The target is phosphoribosylglycinamide formyltransferase from a Nitrospinota bacterium: MTAKHKYAVFVSGRGSNLRAMFEANKDGRLSYKPSLVVTDVAAAPALECARENGVETLFIDPSVHKGRRAFAERALPELRKRGIDTVCLAGFMRIVDKSLVEAFSGRMINIHPALLPAFPGLDAQKQALEAGAKESGCTVHFVDDGVDTGPTIMQVKVPVLEGDSVESLSSRILAQEHRIYPEVIQALMEDRIIVSGGTVKMSPPARSGPR

The starting design is a helical minibinder of 94 residues: MEEERRREAAARLFELAAEALRRAGVDPDAPLDRRDREDVERVAAGGDPSPIYARGRGASLLARYLASYLSRLKEYGDPEEEAEDIERILRRLR

The two are predicted to dock like this:
């Protein structure tokens, strides 16, 4: 594997998207495992997932490193010394400090369970249901200083069905997250995502074969 | 010298949200109506954001955005940074 880039995954919880990255790696859809899994929760279930897949973990204790700036000051040296130039947020609940965003400008991404800019922030599926939305979805986007405000890379619509609960809508959206987030990560690791004039385009993979 | 950057996040958030809203064809310069303003202020004071979400299109996208941000800040932020961000948001609502 001759990757030009290394990525870290930031998680706060179960890590279902992290698990999907490992499954995509095992089945060849994603050529790269994370080099580091970073969490702000000591008992995050995602840590076991990382361990089972042989990936180093880093816990940054928010009771010691208080606030988004202290978190960034703790994370940045650890990311840099490992040569990590790409950050994927996957269920990371803290607001990312601008120093960390700037350090990974153009290489920090997130996935959000809504058709951004609709329903940003917490409880996106609940927001969609309470608004009476007929469709929702998921968005992979670059991270900027705001919450869920960066340019969209890929977005997939998911219907909101009559009688949906937060749980049933979330499961339907999550299935699409698990499909598209590894796809975008692969493209980013292969330098196939091009930003021009505020527009983001993802080119198809290069042909594999004899060269 | 002053180490500024903690007090700017909420003002920056308004600007970034405004840009995202403009991209979606929503006029971010329209003022929050009184009900939206009161709901955002209530959430800033620790109140539950669910009632503003339940209004759906009866609450502006900006109001819902701010309520969601403030809830995340209160739940996952540092109290010192939280207070500065909250004060900045409240000042901009007035």
């Amino acid at each position: 594997m001759t990757a030009k880039h290394k990525y870290a995954v930031f998680v706060s919880g179960r890590g279902s998207n992290l698990r999907a990255m490992f499954e995509a790696n095992k089945d060849g859809r994603l050529s790269y495992k994370p080099s580091l899994v970073v969490t702000d929760v000591a008992a995050a279930p995602a840590l076991e997932c990382a361990r089972e897949n042989g990936v180093e973990t880093l816990f940054i204790d928010p009771s010691v490193h208080k606030g988004r700036r202290a978190f960034a000051e703790r994370a940045l040296p650890e990311l840099r010394k490992r040569g990590i130039d790409t950050v994927c947020l996957a269920g990371f609940m803290r607001i990312v400090d601008k120093s960390l965003v700037e350090a990974f400008s153009g290489r920090m991404i997130n996935i959000h369970p809504a058709l951004l800019p609709a329903f940003p922030g917490l409880d996106a599926q609940k927001q969609a249901l309470e608004a009476g939305a007929k469709e929702s979805g998921c968005t992979v986007h670059f991270v900027d200083d705001g919450v869920d405000t960066g340019p969209t890379i890929m977005q997939v619509k998911v219907p909101v069905l009559e009688g949906d609960s937060v749980e049933s809508l979330s499961s339907r959206i999550l299935a699409q997250e698990h499909r598209i987030y590894p796809e975008v990560i692969q493209a980013l690791m292969e330098d196939r995502i091009i930003v021009s004039g505020g527009t983001v385009k993802m080119s198809p993979p290069a042909r594999s074969g004899p060269r | 010298m002053e180490e500024e950057r903690r007090r700017e996040a909420a003002a920056r958030l308004f600007e970034l949200a405004a840009e995202a809203l403009r991209r979606a064809g929503v006029d971010p310069d329209a003022p929050l109506d009184r009900r939206d303003r009161e709901d955002v202020e209530r959430v800033a004071a620790g109140g539950d954001p669910s009632p503003i979400y339940a209004r759906g299109r009866g609450a502006s996208l900006l109001a819902r955005y701010l309520a969601s941000y403030l809830s995340r800040l209160k739940e996952y932020g540092d109290p010192e940074e939280e207070a500065e961000d909250i004060e900045r948001i409240l000042r901009r609502l007035r």

The site on the target is mostly loops. Phe92 to Ile95 and Leu116 to Leu122 offer largely nonpolar side chains, while Asp144 to Pro151 mixes acidic and nonpolar ones. Nearby helices contribute Arg68, Arg69, Lys98, Gln127 and Glu130. All structures and binding changes here are computed by a structure prediction model, not measured. Each variant is compared with the parent sequence, the best design up to that point.

The model cannot place the starting design on the target with confidence, so its residues have no assignable partners. A20R puts a long cation in place of a methyl group in the binder's first helix. Predicted recognition of the target is about the same. Arg20 lies against the target's Asp144 and Asp145 and forms a salt bridge with the latter, but this charge pairing brings no clear advantage, and the substitution is not kept.

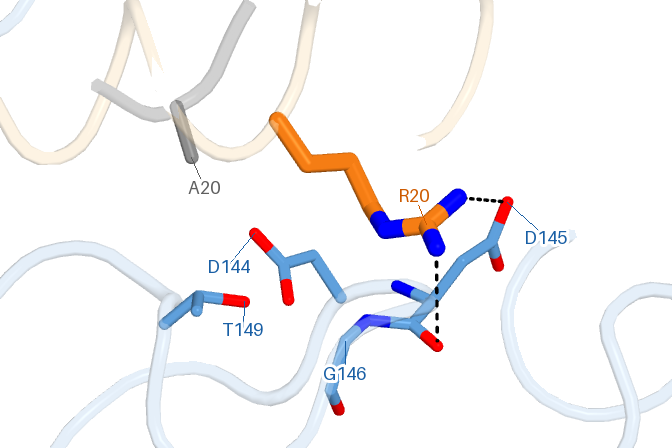
A20R near target Asp144 and Asp145, with the old side chain gray, the new one orange and target residues blue. Only one of the repeated predictions is pictured each time, with dashes for its possible hydrogen bonds; the discussion ignores those that don't recur across predictions.

S68M replaces a small polar residue in the binder's fourth helix with a long nonpolar one. With this substitution, the target is expected to find the binder a looser partner. The placement remains uncertain, so no contact explains the decline.

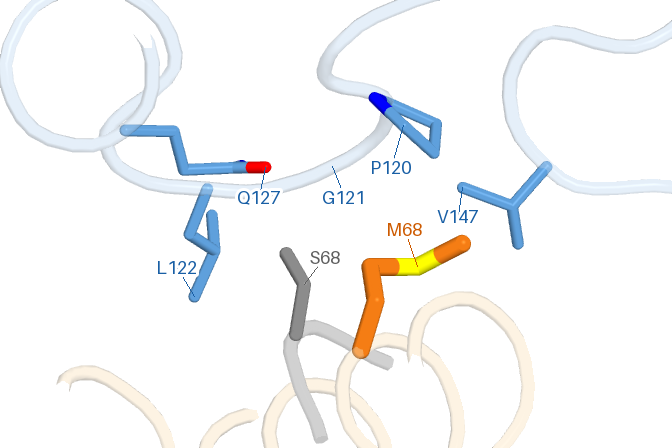
S68M near target Pro120, Gly121 and Leu122.

R23N+R72F removes arginines from the first and fourth helices, neither with a known partner. The pair is a predicted loss for binding. No reliable arrangement emerges, and the two effects cannot be separated.

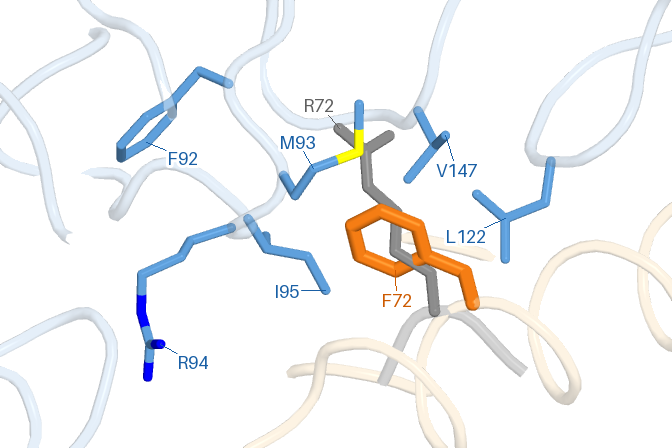
R72F near target Met93, Ile95 and Leu122.

S68E gives the binder's Ser68, still without an assigned contact, a negative charge. Here the modelled binding deteriorates, and the complex stays ill defined. Since both a nonpolar and an acidic replacement fare worse, their shared extra length may be the problem.

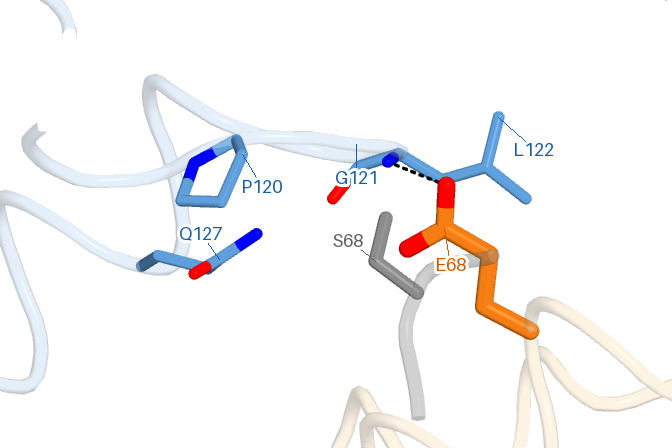
S68E near target Pro120, Leu122 and Gln127.

Y65N+Y76K exchanges two tyrosines of the fourth helix, their partners likewise unknown, for nonaromatic polar residues. For predicted binding, the pair is detrimental. Losing aromatic surface could be responsible, but there is no dependable structure to show it. The starting design remains the parent sequence.

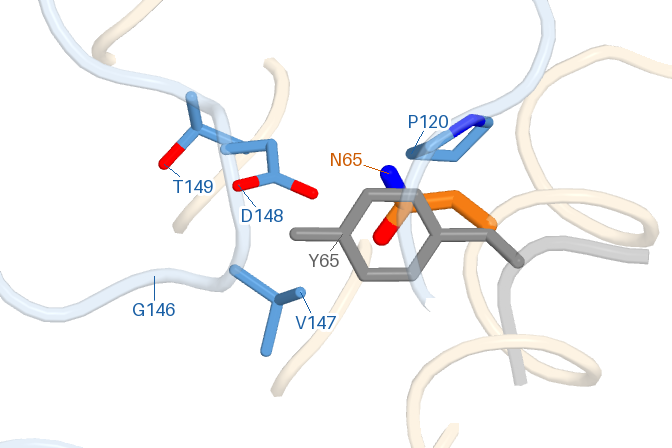
Y65N near target Pro120, Val147 and Asp148.

R57P+E75R puts proline in a binder loop and reverses a charge in the fourth helix; neither old residue has a defined contact. Modelling suggests that the binder gains affinity for the target. The complex now takes a definite shape, in which Arg75 rests on the target's Leu122 and Pro57 makes no lasting contact. Proline may stiffen the loop, and arginine's long stem may cover the leucine, but neither can be credited alone. Both enter the parent sequence.

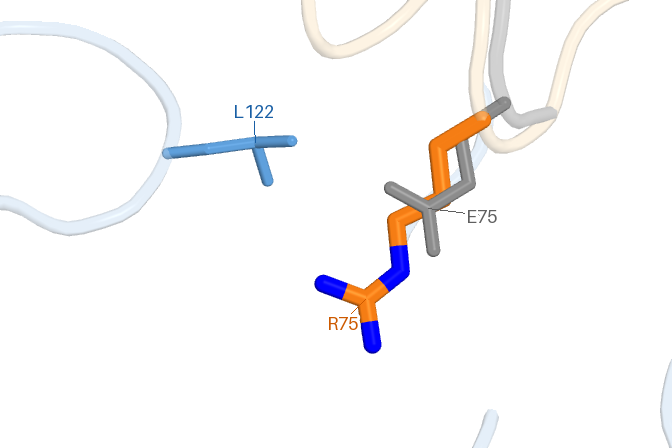
E75R beside target Leu122.

S68L+R72F alters two residues whose partners can now be seen. The binder's Ser68 sits against target Pro120, while its Arg72 lies on Ile95 and hydrogen-bonds to the backbone of Met93. In this variant, predicted recognition is far poorer, and the model no longer settles on a placement. Phenylalanine cannot make arginine's hydrogen bond, and leucine may crowd a space suited to serine. Either could account for the result.

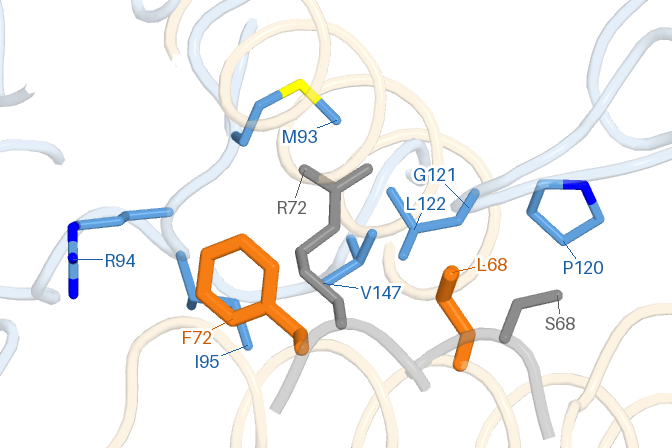
S68L+R72F near target Met93, Ile95 and Pro120.

Y53T shortens a residue in the third helix that leans on the target's Gln127. The target is expected to find this binder an essentially unchanged partner. Thr53 still reaches Gln127, so the ring seems dispensable in this setting. Elsewhere, contacts are traded: the binder's Arg12 gains a salt bridge to target Asp145, for instance, while its Arg23 loses one to Asp144. The parent sequence keeps tyrosine.

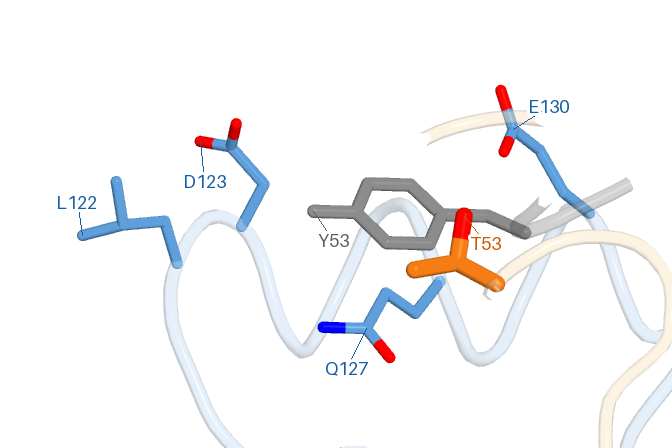
Y53T near target Leu122, Gln127 and Glu130.

A17V enlarges a first-helix residue that only grazes target Asp145. The substitution is a predicted gain for binding and is carried forward. Val17 merely brushes Thr149, but the binder's Arg12 now lies against the target's Lys98 and Asp145, forming a salt bridge with the aspartate. Meanwhile the binder's Arg23, Ala24 and Tyr65 give up contacts with target Asp144, Thr149 and Val147, respectively. Valine may reseat the helix, although a similar exchange brought Y53T no benefit, so the contacts do not fully explain the gain.

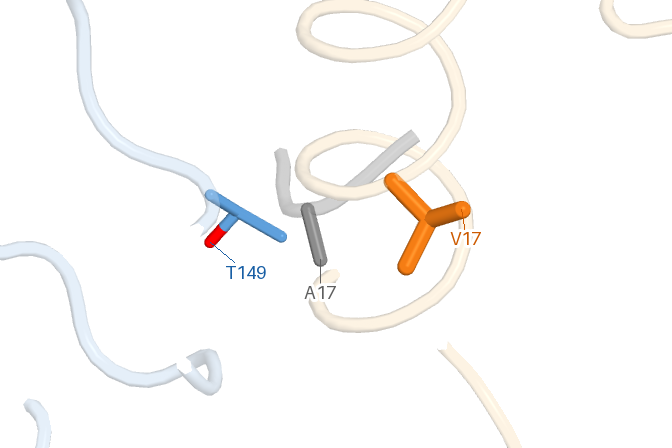
A17V beside target Thr149.

D78Q neutralizes a binder loop residue that touches the target's Lys66 and Gly67. Modelled binding holds roughly steady. Gln78 keeps the contact with Lys66 but not with Gly67, which suggests that a negative charge is not essential here despite the neighboring lysine. Asp78 stays in the parent sequence.

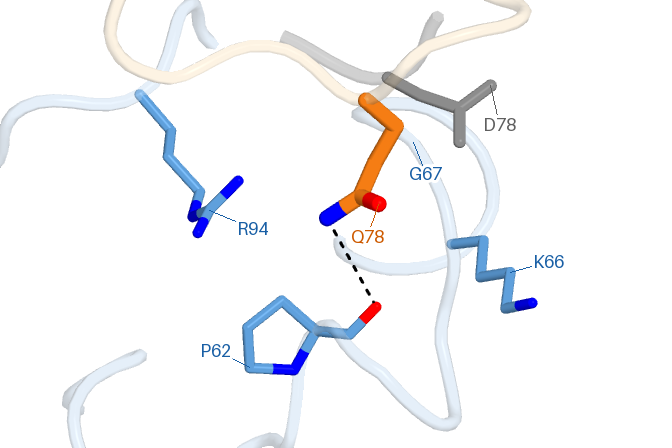
D78Q near target Lys66 and Gly67.

R12Q+Y53L changes the arginine that pairs with target Asp145 and touches Lys98, along with the tyrosine that meets Gln127 and, in this parent, hydrogen-bonds to the backbone of Leu122. For predicted binding, the combination is strongly detrimental, and the binder has no reliable position. Neither the salt bridge nor the tyrosine's hydrogen bond can be made by the new side chains. The earlier tolerance of Thr53 casts suspicion on R12Q, but that involved a different replacement in a different parent.

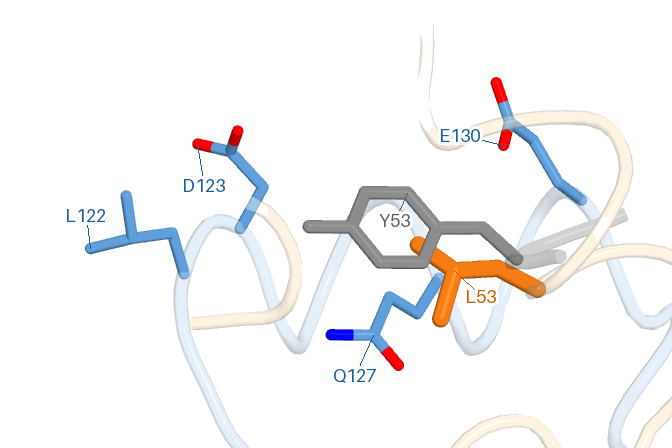
Y53L near target Leu122 and Gln127.

Y76M acts on a fourth-helix residue that lies against the target's Met93, Arg94 and Leu122 and makes a backbone hydrogen bond to Arg94. Modelling suggests that the binder loses much of its affinity, and the complex becomes uncertain. Methionine is nonpolar and retains the backbone groups, so the likely need is for tyrosine's broad, rigid side chain. The poorer showing of the earlier variant containing Lys76 fits this reading.

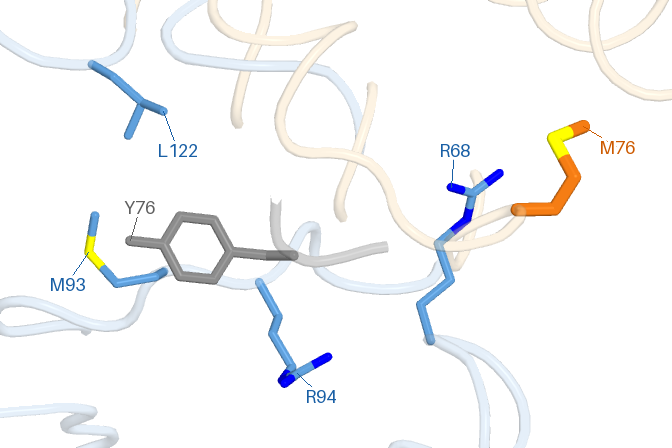
Y76M near target Met93, Arg94 and Leu122.

R75F puts an aromatic ring where the binder's arginine rests on target Leu122. Predicted recognition is far poorer in this variant, which cannot be placed with confidence. A neighboring leucine evidently does not guarantee that a more hydrophobic residue will help. Arginine's flexibility or positive charge may matter, though its modest contact does not explain so large a loss.

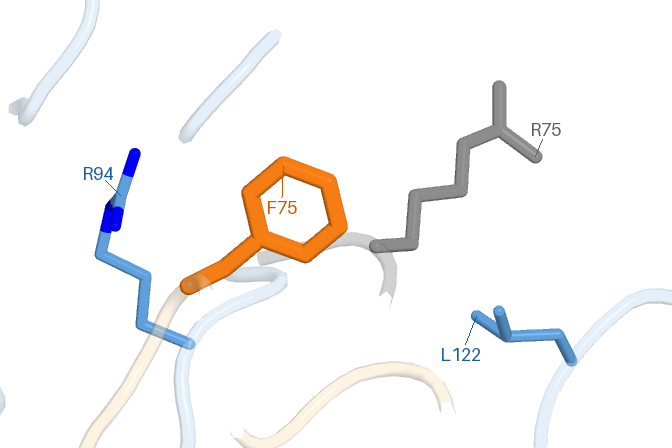
R75F near target Arg94 and Leu122.

L13P introduces proline into the first helix, at a residue that just skims target Gly146. The target is expected to find this binder a tighter partner, and the substitution joins the parent sequence. Pro13 has no persistent contact, but the binder's Glu81, in the fifth helix, now touches target Arg69. Proline usually bends or interrupts a helix and might adjust the overall fit; the local contacts offer no explanation.

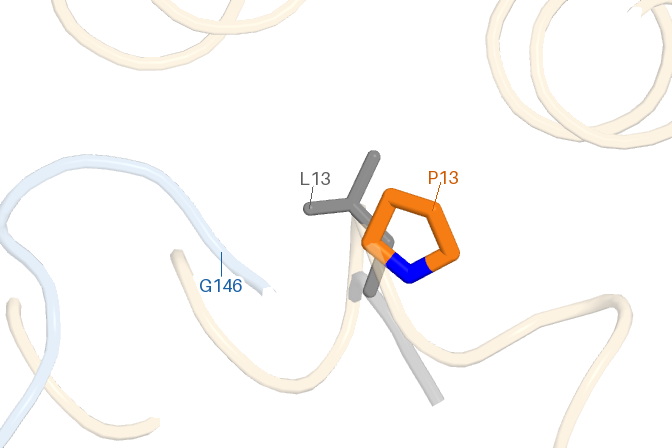
L13P beside target Gly146.

A54Y adds a large ring to a third-helix position that makes only glancing contact with target Glu130. It is a predicted loss for binding. Tyr54 engages Glu130 no more than alanine does, and the binder's Glu81 loses its contact with target Arg69. The extra bulk may shift the binder without adding useful packing, and the parent sequence stands.

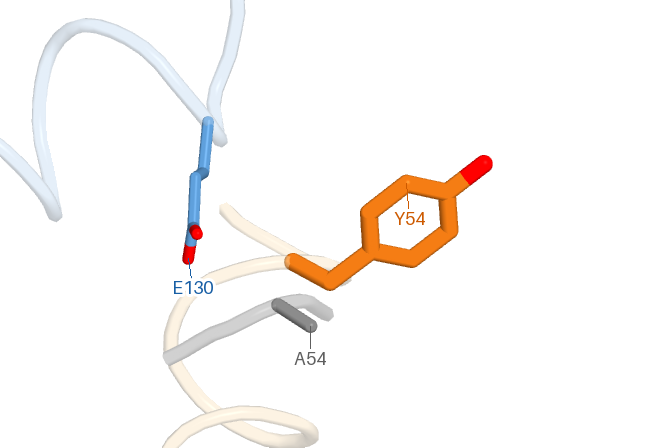
A54Y beside target Glu130.

The best design carries L13P+A17V+R57P+E75R, has a confidently modelled interface and is predicted to bind far better than the start: MEEERRREAAARPFELVAEALRRAGVDPDAPLDRRDREDVERVAAGGDPSPIYARGPGASLLARYLASYLSRLKRYGDPEEEAEDIERILRRLR

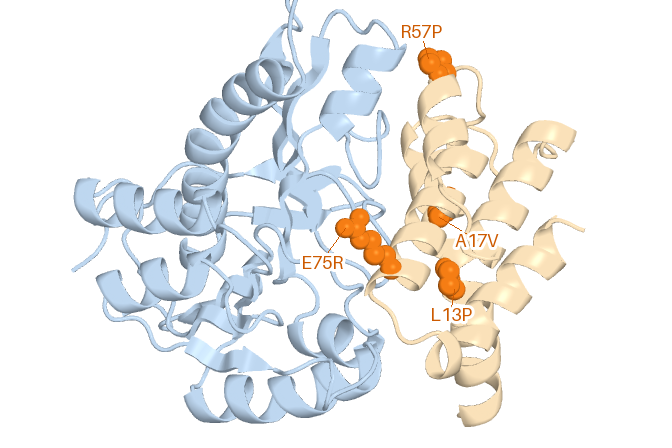
The whole final complex, with the target pale blue, the binder pale orange and side chains that differ from the start as orange spheres.

The predictions favor a binder whose fourth helix lies across the target's nonpolar loops and bonds to their backbone. Its Tyr65 covers target Pro117 and Pro120 and hydrogen-bonds to the backbone of Asp148. A small serine at binder position 68 bonds to the backbone of Pro120, and Arg72 bonds to that of Met93 while lying on Ile95, Leu122 and Val147. The binder's Tyr69 and Leu73 add packing on Ile95, and its Tyr76 supplies a ring against Met93.

Around this core, the modelled interface pairs opposite charges: binder Arg12 with target Asp145, and binder Glu82 and Asp85 with target Arg68. The binder's Glu81 hydrogen-bonds to the backbone of target Arg68 and Arg69. Several of these roles rest on the structure alone, without a substitution to test them.

The predictions also favor keeping Pro13, Val17, Pro57 and Arg75, although none is a prominent contact in the final complex. Binder positions 53 and 78 show some tolerance, accepting threonine and glutamine respectively. They argue against longer side chains at 68, a bulky ring at 54 or 75, loss of the tyrosine at 76 and, less certainly because these were never changed alone, removal of Arg12, Tyr65 or Arg72.